# Mutating an antibody Fv against a Hyphomonadaceae monooxygenase

The target is an antibiotic biosynthesis monooxygenase from Hyphomonadaceae.

Target sequence: MFTVIYRWKLKTGQEEAFRGRWAEATRMIRSRCGSYGSSLFYEADNIWCAIACWPSSEARDDCTREDPVPEKVWEKMRACVEERLPARELTLDTYLWSGEIRENPEASR

Starting Fv, with VH and VL each numbered sequentially: VH: EVQLVESGGGLVQPGRSLKLSCLASGSSFSEYAMKWIRQAPGKGLEWVASIRASTGSTYYADTVKGRFTISRDNARNTLYLQMTSLRSEDTALYYCAASFADEDEEPKNFWGPGTVVTVSS VL: EIVLTQSPTTMAASPGEKVTLNCLASSSVDDVTWYQQKSGASPKLWIYGTSSLLSGVPNRFSGSGSGTSYSLAISSMEAEDVATYYCLHKQNPNNRTFGAGTKLELK

A model of the two together, with the target as the first chain:
């Protein structure tokens, strides 16, 4: 499993728009490329973090090369961002999650 | 930039098999997603099959699934389409196509001139 | 799965006329790609991401649309624009569908 952690500082007042554009891009990637998906988190000081999971780095690269998200979707997302912070690329070493984490824990709300 | 040349087309009887090849010249064949697209005489374009560059995952149109197999040999810069159980509706000009999108650049898309497959008794 | 219906099937236009080619999807898609094919030639990628022109495509071409309705427009028809135009969607890896094409003719 290949994981990327993204972080952005958002422009004040752009949080709802960013959430919508991020979700749009994430759904396209999941449907077009077979990613495992992503979750969006609030960190602090209007810094937002996404954790995206892929079967492999090769699967992510194939998506970019063949079925990229349209640039205008990325442009709309970037318009909400004050500063993009460095991403982290991670390879799974040890997996000790409970079975419940595989389902959205907020889905019954 | 890549140049693509298809070969292996011809006249075959229904129910027979045929293997198409697509030779790529130029650089970086292994980085391209590869496809077969066909065009029946006087008709439109039909996607047939695709193969991913890195994973090697393969995808097929419903009309050919179970009968056609796409494969690639990166060492020989060659894409293949193995066709079995051929039907008259498989008669078409078969194009090989390559695609690549680099970061911050427009997508690259290359097509060969095609090879003709005729399925007739 | 998702069918693209292109209209009209054939269109003729005089030099200088505005041309609009339509591509209707049977259900919502995220974007469409347009290809140009001249008689006797292989197709060329023309417009990607609905509205982005490839280098070398004249600025008289434009693409637009969202959801189920997409179009390719030529602001002023020229003789070199005579071709068949295909729209394509890539909504998922197993569902890549071309429209049937619109043949654009001069006059």
């Amino acid at each position: 499993m290949f994981t990327v952690i993204y972080r952005w500082k958002l422009k004040t007042g752009q949080e709802e728009a960013f959430r919508g554009r991020w979700a749009e891009a994430t759904r396209m990637i999941r449907s077009r490329c077979g990613s495992y998906g992503s979750s969006l988190f609030y960190e602090a000081d209007n810094i937002w973090c996404a954790i995206a999971c892929w079967p492999s780095s090769e699967a992510r690269d194939d998506c970019t090369r063949e079925d990229p998200v349209p640039e205008k979707v990325w442009e709309k997302m970037r318009a909400c961002v004050e500063e993009r912070l460095p991403a982290r690329e991670l390879t799974l070493d040890t997996y000790l999650w409970s079975g419940e984490i595989r389902e959205n824990p907020e889905a019954s709300r | 930039e890549v140049q693509l040349v298809e070969s292996g087309g011809g006249l075959v009887q229904p129910g027979r098999s045929l293997k198409l090849s697509c030779l790529a010249s130029g650089s970086s064949f292994s980085e391209y997603a590869m496809k077969w697209i066909r065009q029946a005489p006087g008709k439109g374009l039909e996607w047939v099959a695709s193969i991913r560059a890195s994973t090697g995952s393969t995808y097929y149109a419903d009309t050919v699934k179970g009968r056609f197999t796409i494969s690639r040999d990166n060492a020989r810069n060659t894409l293949y389409l193995q066709m079995t159980s051929l039907r008259s509706e498989d008669t078409a000009l078969y194009y090989c196509a390559a695609s690549f999108a680099d970061e911050d650049e427009e997508p690259k898309n290359f097509w060969g001139p095609g090879t003709v497959v005729t399925v007739s008794s | 799965e998702i069918v693209l219906t292109q209209s009209p099937t054939t269109m003729a236009a005089s030099p200088g006329e505005k041309v609009t080619l339509n591509c209707l999807a049977s259900s919502s898609v995220d974007d469409v790609t347009w290809y140009q094919q001249k008689s006797g030639a292989s197709p060329k990628l023309w417009i990607y991401g609905t509205s982005s022109l490839l280098s070398g495509v004249p600025n008289r071409f434009s693409g637009s649309g969202s959801g189920t309705s997409y179009s390719l427009a030529i602001s002023s028809m020229e003789a070199e624009d005579v071709a068949t135009y295909y729209c394509l969607h890539k909504q998922n890896p197993n569902n890549r569908t071309f429209g049937a094409g619109t043949k654009l003719e001069l006059k």

All structures and outcomes here are a model's predictions, plausible but untested by experiment.

## Trial 1: VH Arg52 to Lys and VH Ser99 to Lys

With these two lysines, the binder is predicted to bind about as well as before. VH Arg52 forms salt bridges with target Glu66 and Asp67, whereas lysine keeps only the one to Glu66. VH Lys99 adds a hydrogen bond to the backbone of Glu66, a residue the serine only grazes. Loss and gain may cancel, and the starting design remains the template.

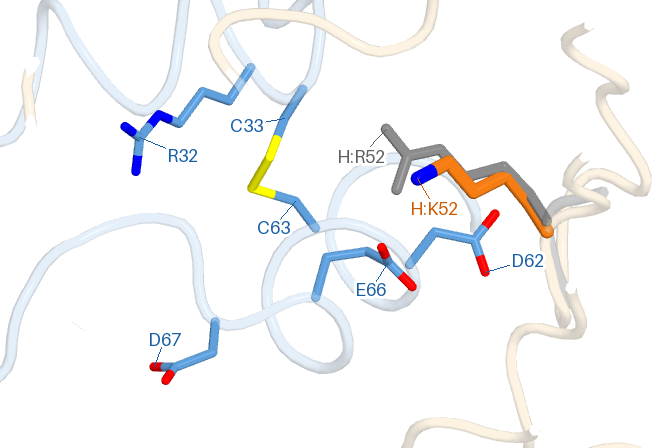
VH Arg52 (gray) to Lys (orange), with target residues including Asp62, Glu66 and Asp67 in blue. These views use one predicted model apiece and draw its polar contacts as dashes; some don't hold up in repeat predictions, and the text doesn't count them.

## Trial 2: VH Ala33 to Gly

VH Ala33 to Gly improves predicted binding. The alanine, in CDR-H1, rests against target Glu66, while glycine hydrogen-bonds to it through the backbone. Removing the methyl probably lets the glutamate reach a polar partner. Elsewhere, VL Asp31 trades contact with target Pro70 for Met28, and VH Asp104 comes near the similarly charged target Glu71. This variant becomes the template.

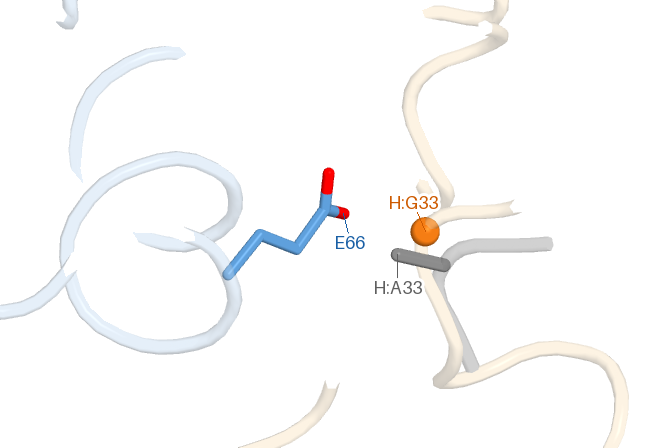
VH Ala33 to Gly, beside target Glu66.

## Trial 3: VH Ala101 to Pro and VL Arg96 to Lys

This pair greatly weakens modelled binding to the target. In the template, VH Ala101 in CDR-H3 makes a main-chain hydrogen bond with target Arg65, and VL Arg96 in CDR-L3 forms a salt bridge with target Asp67. Proline could distort the first and lysine could fall short of the second, but the variant cannot be placed reliably, so neither idea can be checked.

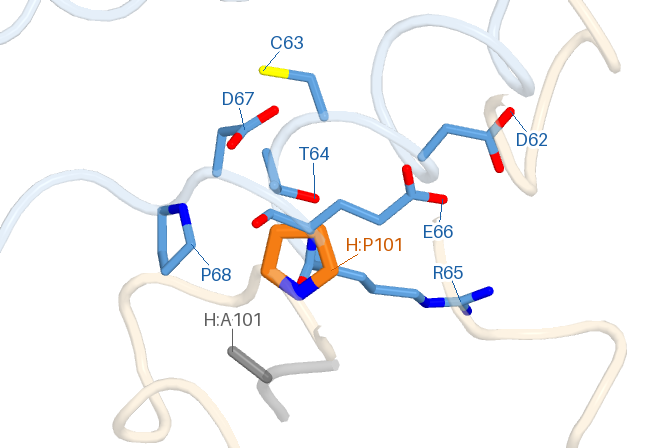
VH Ala101 to Pro, overlaid on the template's pose near target Arg65 and Pro68.

## Trial 4: VH Phe100 to Trp and VH Pro107 to Glu

With these CDR-H3 mutations, interaction with the target is expected to be strongly disfavoured. VH Phe100 originally lies against target Arg65, and VH Pro107 against target Pro68. No dependable complex emerges for the variant. The indole may be too large, or glutamate may spoil a nonpolar contact and reshape the loop.

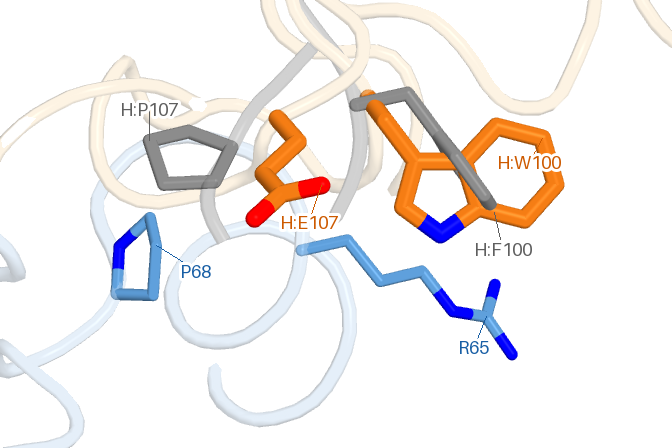
VH Phe100 to Trp and VH Pro107 to Glu, overlaid on the template's pose with target Arg65 and Pro68.

## Trial 5: VH Thr55 to Asp

The predicted interaction suffers badly with VH Thr55 to Asp. This CDR-H2 threonine sits against target Glu58 and Ala59 and hydrogen-bonds to Asp62 through both backbone and side chain. The variant's placement is uncertain, but a likely cause is repulsion from putting a carboxylate beside two acidic residues on the target helix.

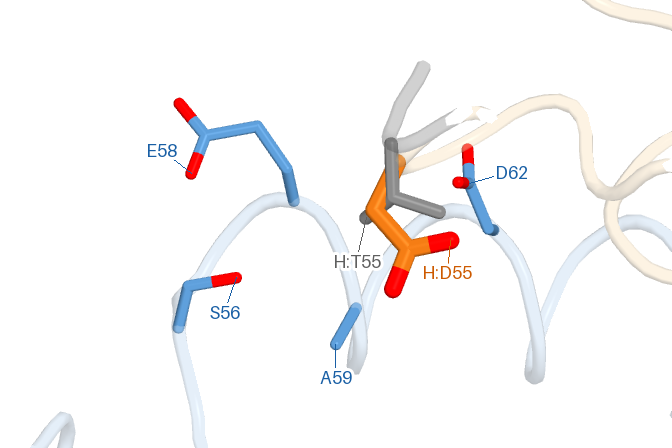
VH Thr55 to Asp, overlaid on the template's pose beside target Glu58, Ala59 and Asp62.

## Trial 6: VH Asp104 to Asn and VL Asp31 to Glu

Next to the template, this double mutant is predicted to bind far worse. Neutralising VH Asp104 should, in principle, ease repulsion from target Glu71. VL Asp31, in CDR-L1, touches target Met28 and pairs with Arg32, an arrangement that a longer acid might upset. With no trustworthy structure for the variant, either mutation could be responsible.

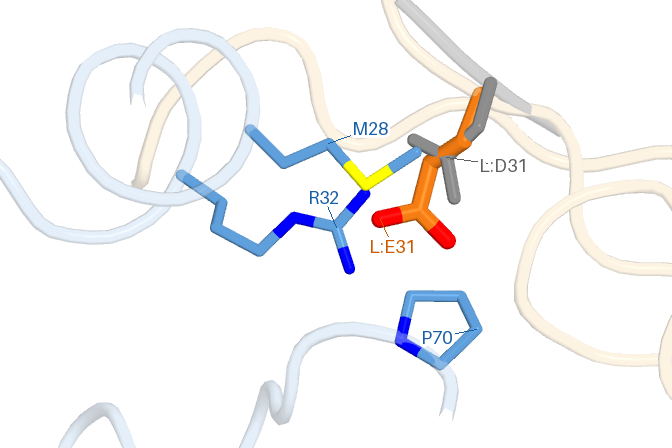
VL Asp31 to Glu, overlaid on the template's pose near target Met28, Arg32 and Pro70.

## Trial 7: VH Gly33 to His

As for VH Gly33 to His, the binder ends up binding much worse in the model. Histidine contacts target Asp62, Arg65 and Glu66 and hydrogen-bonds to the Asp62 backbone. However, Glu66 loses its hydrogen bonds to the backbones of VH residues 33 and 53, and VH Arg52 loses its salt bridge to target Asp67. The order of glycine, then alanine, then histidine suggests that bulk here crowds a polar network.

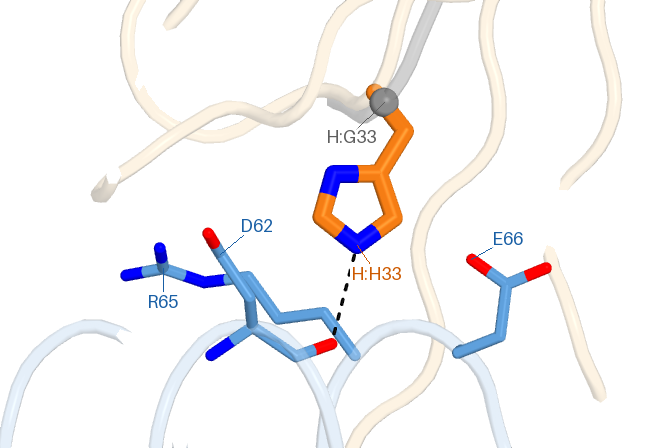
VH Gly33 to His, with target Asp62, Arg65 and Glu66.

## Trial 8: VH Ala53 to Thr and VL Arg96 to Leu

Together these mutations sharply weaken predicted binding. In the template, the VH Ala53 backbone hydrogen-bonds to target Glu66, and VL Arg96 pairs with target Asp67. A branched threonine might disturb the former, and leucine cannot form a salt bridge. The model finds no convincing arrangement for the variant.

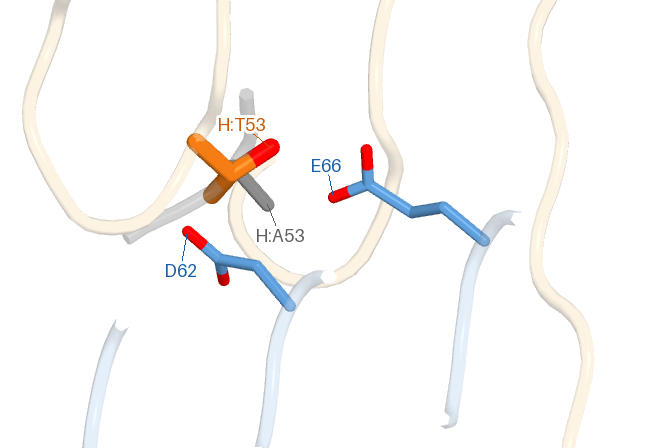
VH Ala53 to Thr, overlaid on the template's pose near target Asp62 and Glu66.

## Trial 9: VL Arg96 to Leu

VL Arg96 to Leu alone greatly weakens computed binding to the target. The complex is again poorly defined, so this mutation is enough to account for the previous result, leaving the effect of VH Thr53 unknown. The likely cost is taking a positive partner away from Asp67 in the target loop.

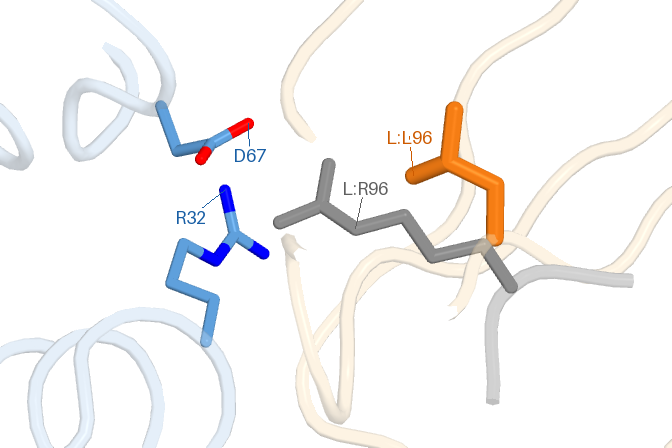
VL Arg96 to Leu, overlaid on the template's pose with target Arg32 and Asp67.

## Trial 10: VH Asp104 to Pro and VL Asp30 to Ala

In this variant, interaction with the target is predicted to be heavily disfavoured. VL Asp30, in CDR-L1, leans on target Arg27 and hydrogen-bonds to Ser31, a bond that alanine's methyl cannot make. Proline at VH 104 removes a charge near target Glu71 but may also bend CDR-H3. The variant's contacts are too uncertain to separate these possibilities.

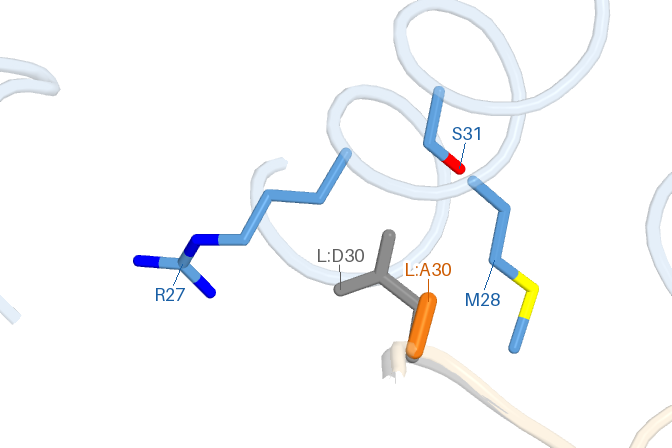
VL Asp30 to Ala, overlaid on the template's pose beside target Arg27, Met28 and Ser31.

## Trial 11: VH Ser99 to Asn

The modelled interaction is essentially unaffected by VH Ser99 to Asn. Both side chains only brush target Glu66. Contacts from VH Ala101 to target Pro68 and from VL Asp31 to target Met28 disappear at no evident cost. The template keeps its serine.

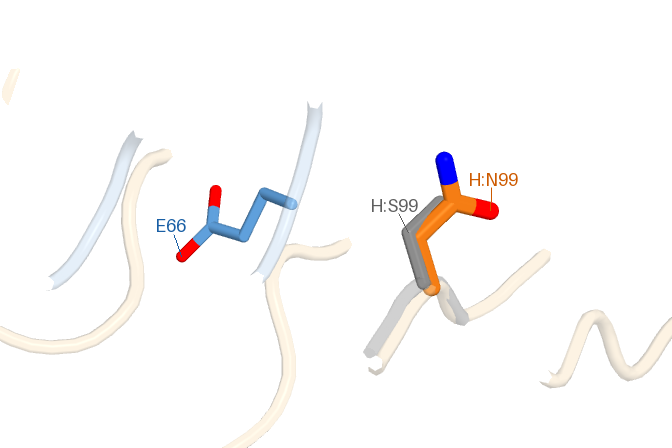
VH Ser99 to Asn, near target Glu66.

## Trial 12: VH Asp104 to Asn and VL Asp30 to Val

Compared with the template, this variant is expected to bind far worse. Valine cannot reproduce the hydrogen bond from VL Asp30 to target Ser31, and no reliable binding mode emerges. Losing that bond would also fit trial 10. However, both trials change VH Asp104 too, as does trial 6, so that aspartate may matter despite lying near target Glu71.

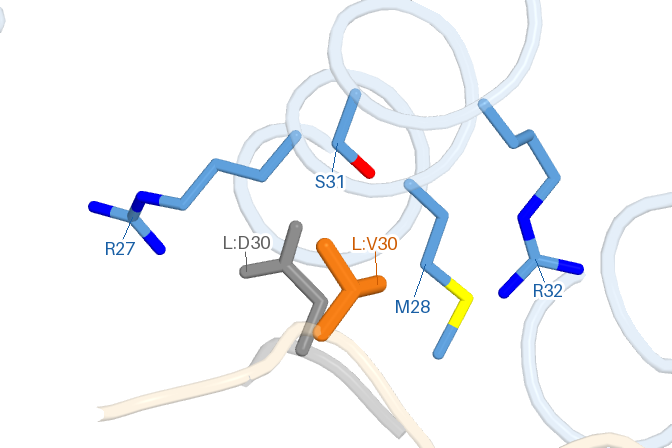
VL Asp30 to Val, overlaid on the template's pose with target Arg27, Met28, Ser31 and Arg32.

## Trial 13: VH Ser54 to Arg and VL Asn92 to Thr

With these two mutations, the binder ends up with better predicted binding. VH Ser54 touches target Glu58 and hydrogen-bonds to Asp62. Arginine keeps the Glu58 contact and the backbone bond, adds a salt bridge to Asp62, and lies along target Arg65 despite their shared charge.

VL Thr92, like the asparagine, only skims the target, although the neighbouring VL Gln91 gains a backbone hydrogen bond to target Ser31. An arginine on an acidic helix face seems the likelier contributor, but the two are not separated here. Both enter the template.

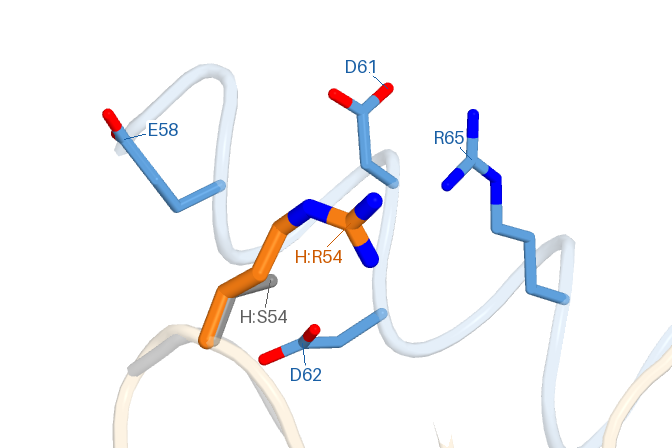
VH Ser54 to Arg, with target Glu58, Asp61, Asp62 and Arg65.

## Trial 14: VH Arg54 to Tyr

VH Arg54 to Tyr weakens predicted binding. Tyrosine covers target Glu58, Asp61, Asp62 and Arg65 and keeps the backbone bond, but loses the salt bridge. VH Ala53 switches its backbone bond from target Glu66 to Asp62, and VL Gln91 loses its bond to target Ser31. A new salt bridge from VH Lys35 to target Glu66 apparently does not compensate. Charge seems more useful at VH 54 than coverage alone, and arginine stays.

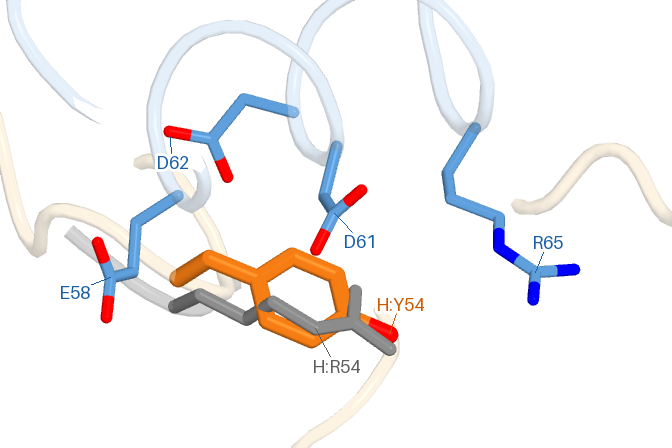
VH Arg54 to Tyr, beside target Glu58, Asp61, Asp62 and Arg65.

## Trial 15: VH Ala53 to Arg and VH Thr55 to Lys

These CDR-H2 mutations severely weaken modelled binding to the target. The original residues hydrogen-bond to target Glu66 and Asp62 respectively, while the variant cannot be positioned with any certainty. Positive charge might seem to suit this acidic surface, but long side chains may not fit, and lysine, like aspartate in trial 5, lacks the threonine hydroxyl.

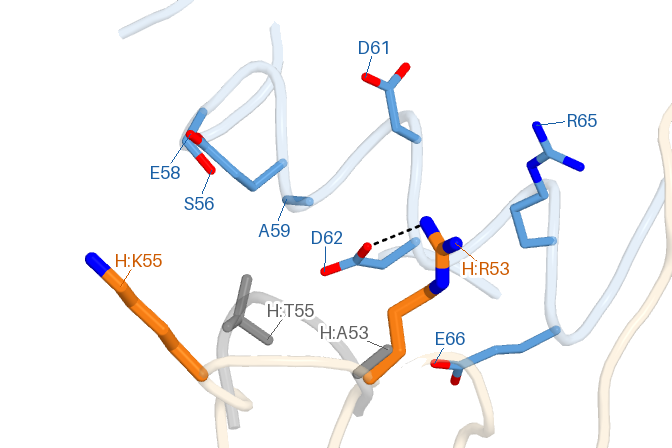
VH Ala53 to Arg and VH Thr55 to Lys, with target residues including Glu58, Ala59, Asp62 and Glu66.

## Trial 16: VH Ile51 to Leu and VH Arg54 to Thr

With this pair, interaction with the target is expected to be disfavoured. VH residue 51 hardly reaches target Glu66 in either form. VH Thr54 behaves like the original serine, hydrogen-bonding to target Asp62 without a salt bridge, and the bond from VL Gln91 to target Ser31 is lost again. This fits a preference for arginine, although the leucine may contribute. Neither mutation is kept.

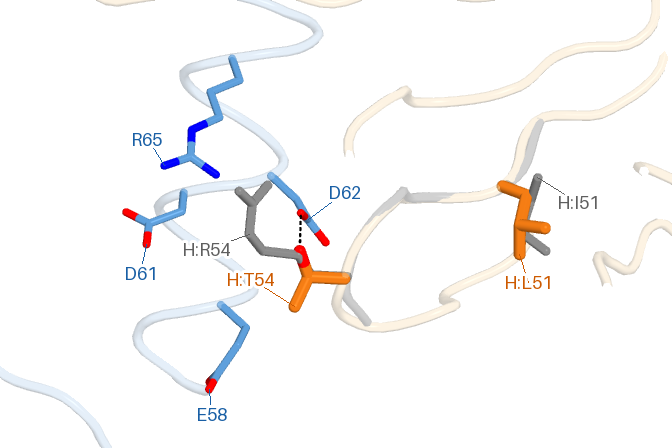
VH Arg54 to Thr and VH Ile51 to Leu, with target Glu58, Asp61, Asp62 and Arg65.

## Trial 17: VH Gly56 to Lys and VH Ala101 to Trp

The predicted interaction benefits from these two mutations. VH Trp101 keeps alanine's main-chain hydrogen bond with target Arg65 and adds contact with Arg65 and Pro68. An indole suits both an arginine side chain and a proline ring, which may explain the gain. VH residue 56 makes no persistent target contact as glycine or lysine, but an effect through charge or loop shape remains possible. Both mutations are kept.

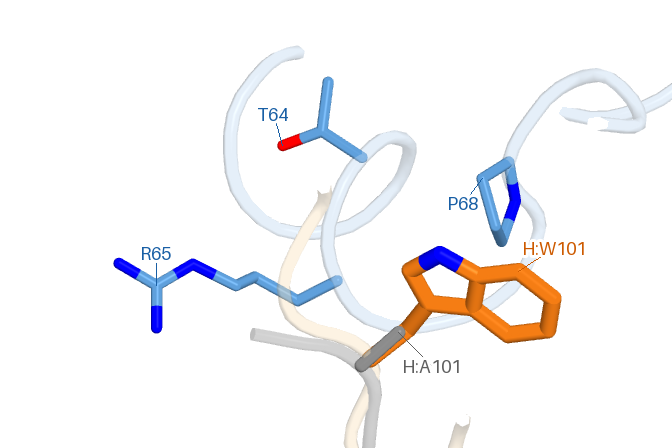
VH Ala101 to Trp, with target Thr64, Arg65 and Pro68.

## The final design and what the target wants

The best design is that of trial 17, carrying VH Ala33 to Gly, Ser54 to Arg, Gly56 to Lys and Ala101 to Trp, together with VL Asn92 to Thr. It is predicted to bind far better than the starting Fv, with moderate confidence in the modelled interface.

Final sequence: VH: EVQLVESGGGLVQPGRSLKLSCLASGSSFSEYGMKWIRQAPGKGLEWVASIRARTKSTYYADTVKGRFTISRDNARNTLYLQMTSLRSEDTALYYCAASFWDEDEEPKNFWGPGTVVTVSS VL: EIVLTQSPTTMAASPGEKVTLNCLASSSVDDVTWYQQKSGASPKLWIYGTSSLLSGVPNRFSGSGSGTSYSLAISSMEAEDVATYYCLHKQTPNNRTFGAGTKLELK

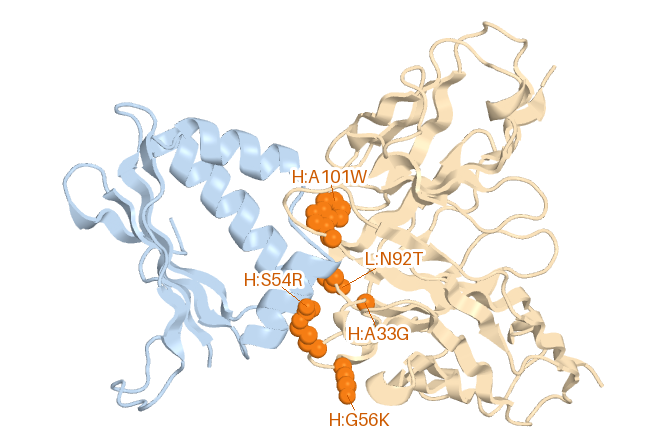
The final complex, with the target in pale blue, the binder in pale orange and side chains that differ from the start as orange spheres.

The predictions favour precisely placed partners for target Asp62, Glu66 and Asp67. Arginines at VH 54, VH 52 and VL 96 supply salt bridges, joined in the final model by VL Lys90, while VH Thr55 and the VH Ala53 backbone supply hydrogen bonds. Glycine is preferred at VH 33, probably because it leaves room for target Glu66.

Beside this network, the predictions favour aromatic contact with target Arg65 and Pro68, provided by VH Phe100 and Trp101, although the tryptophan is tested only alongside VH Lys56. The light chain holds the helix around target Ser31 and Arg32 through the VL Asp31 salt bridge, the VL Gln91 backbone and contacts from VL Asp30, Thr92 and Pro93. VH 99 appears tolerant of other polar residues.

The clearest things to avoid are bulk at VH 33, an acid at VH 55, and an uncharged replacement for arginine at VH 54 or VL 96. Proline at VH 101 and the mutations tried at VH 53, 100, 104 and 107 or VL 30 and 31 also warrant caution, though their predicted losses are seen only in pairs.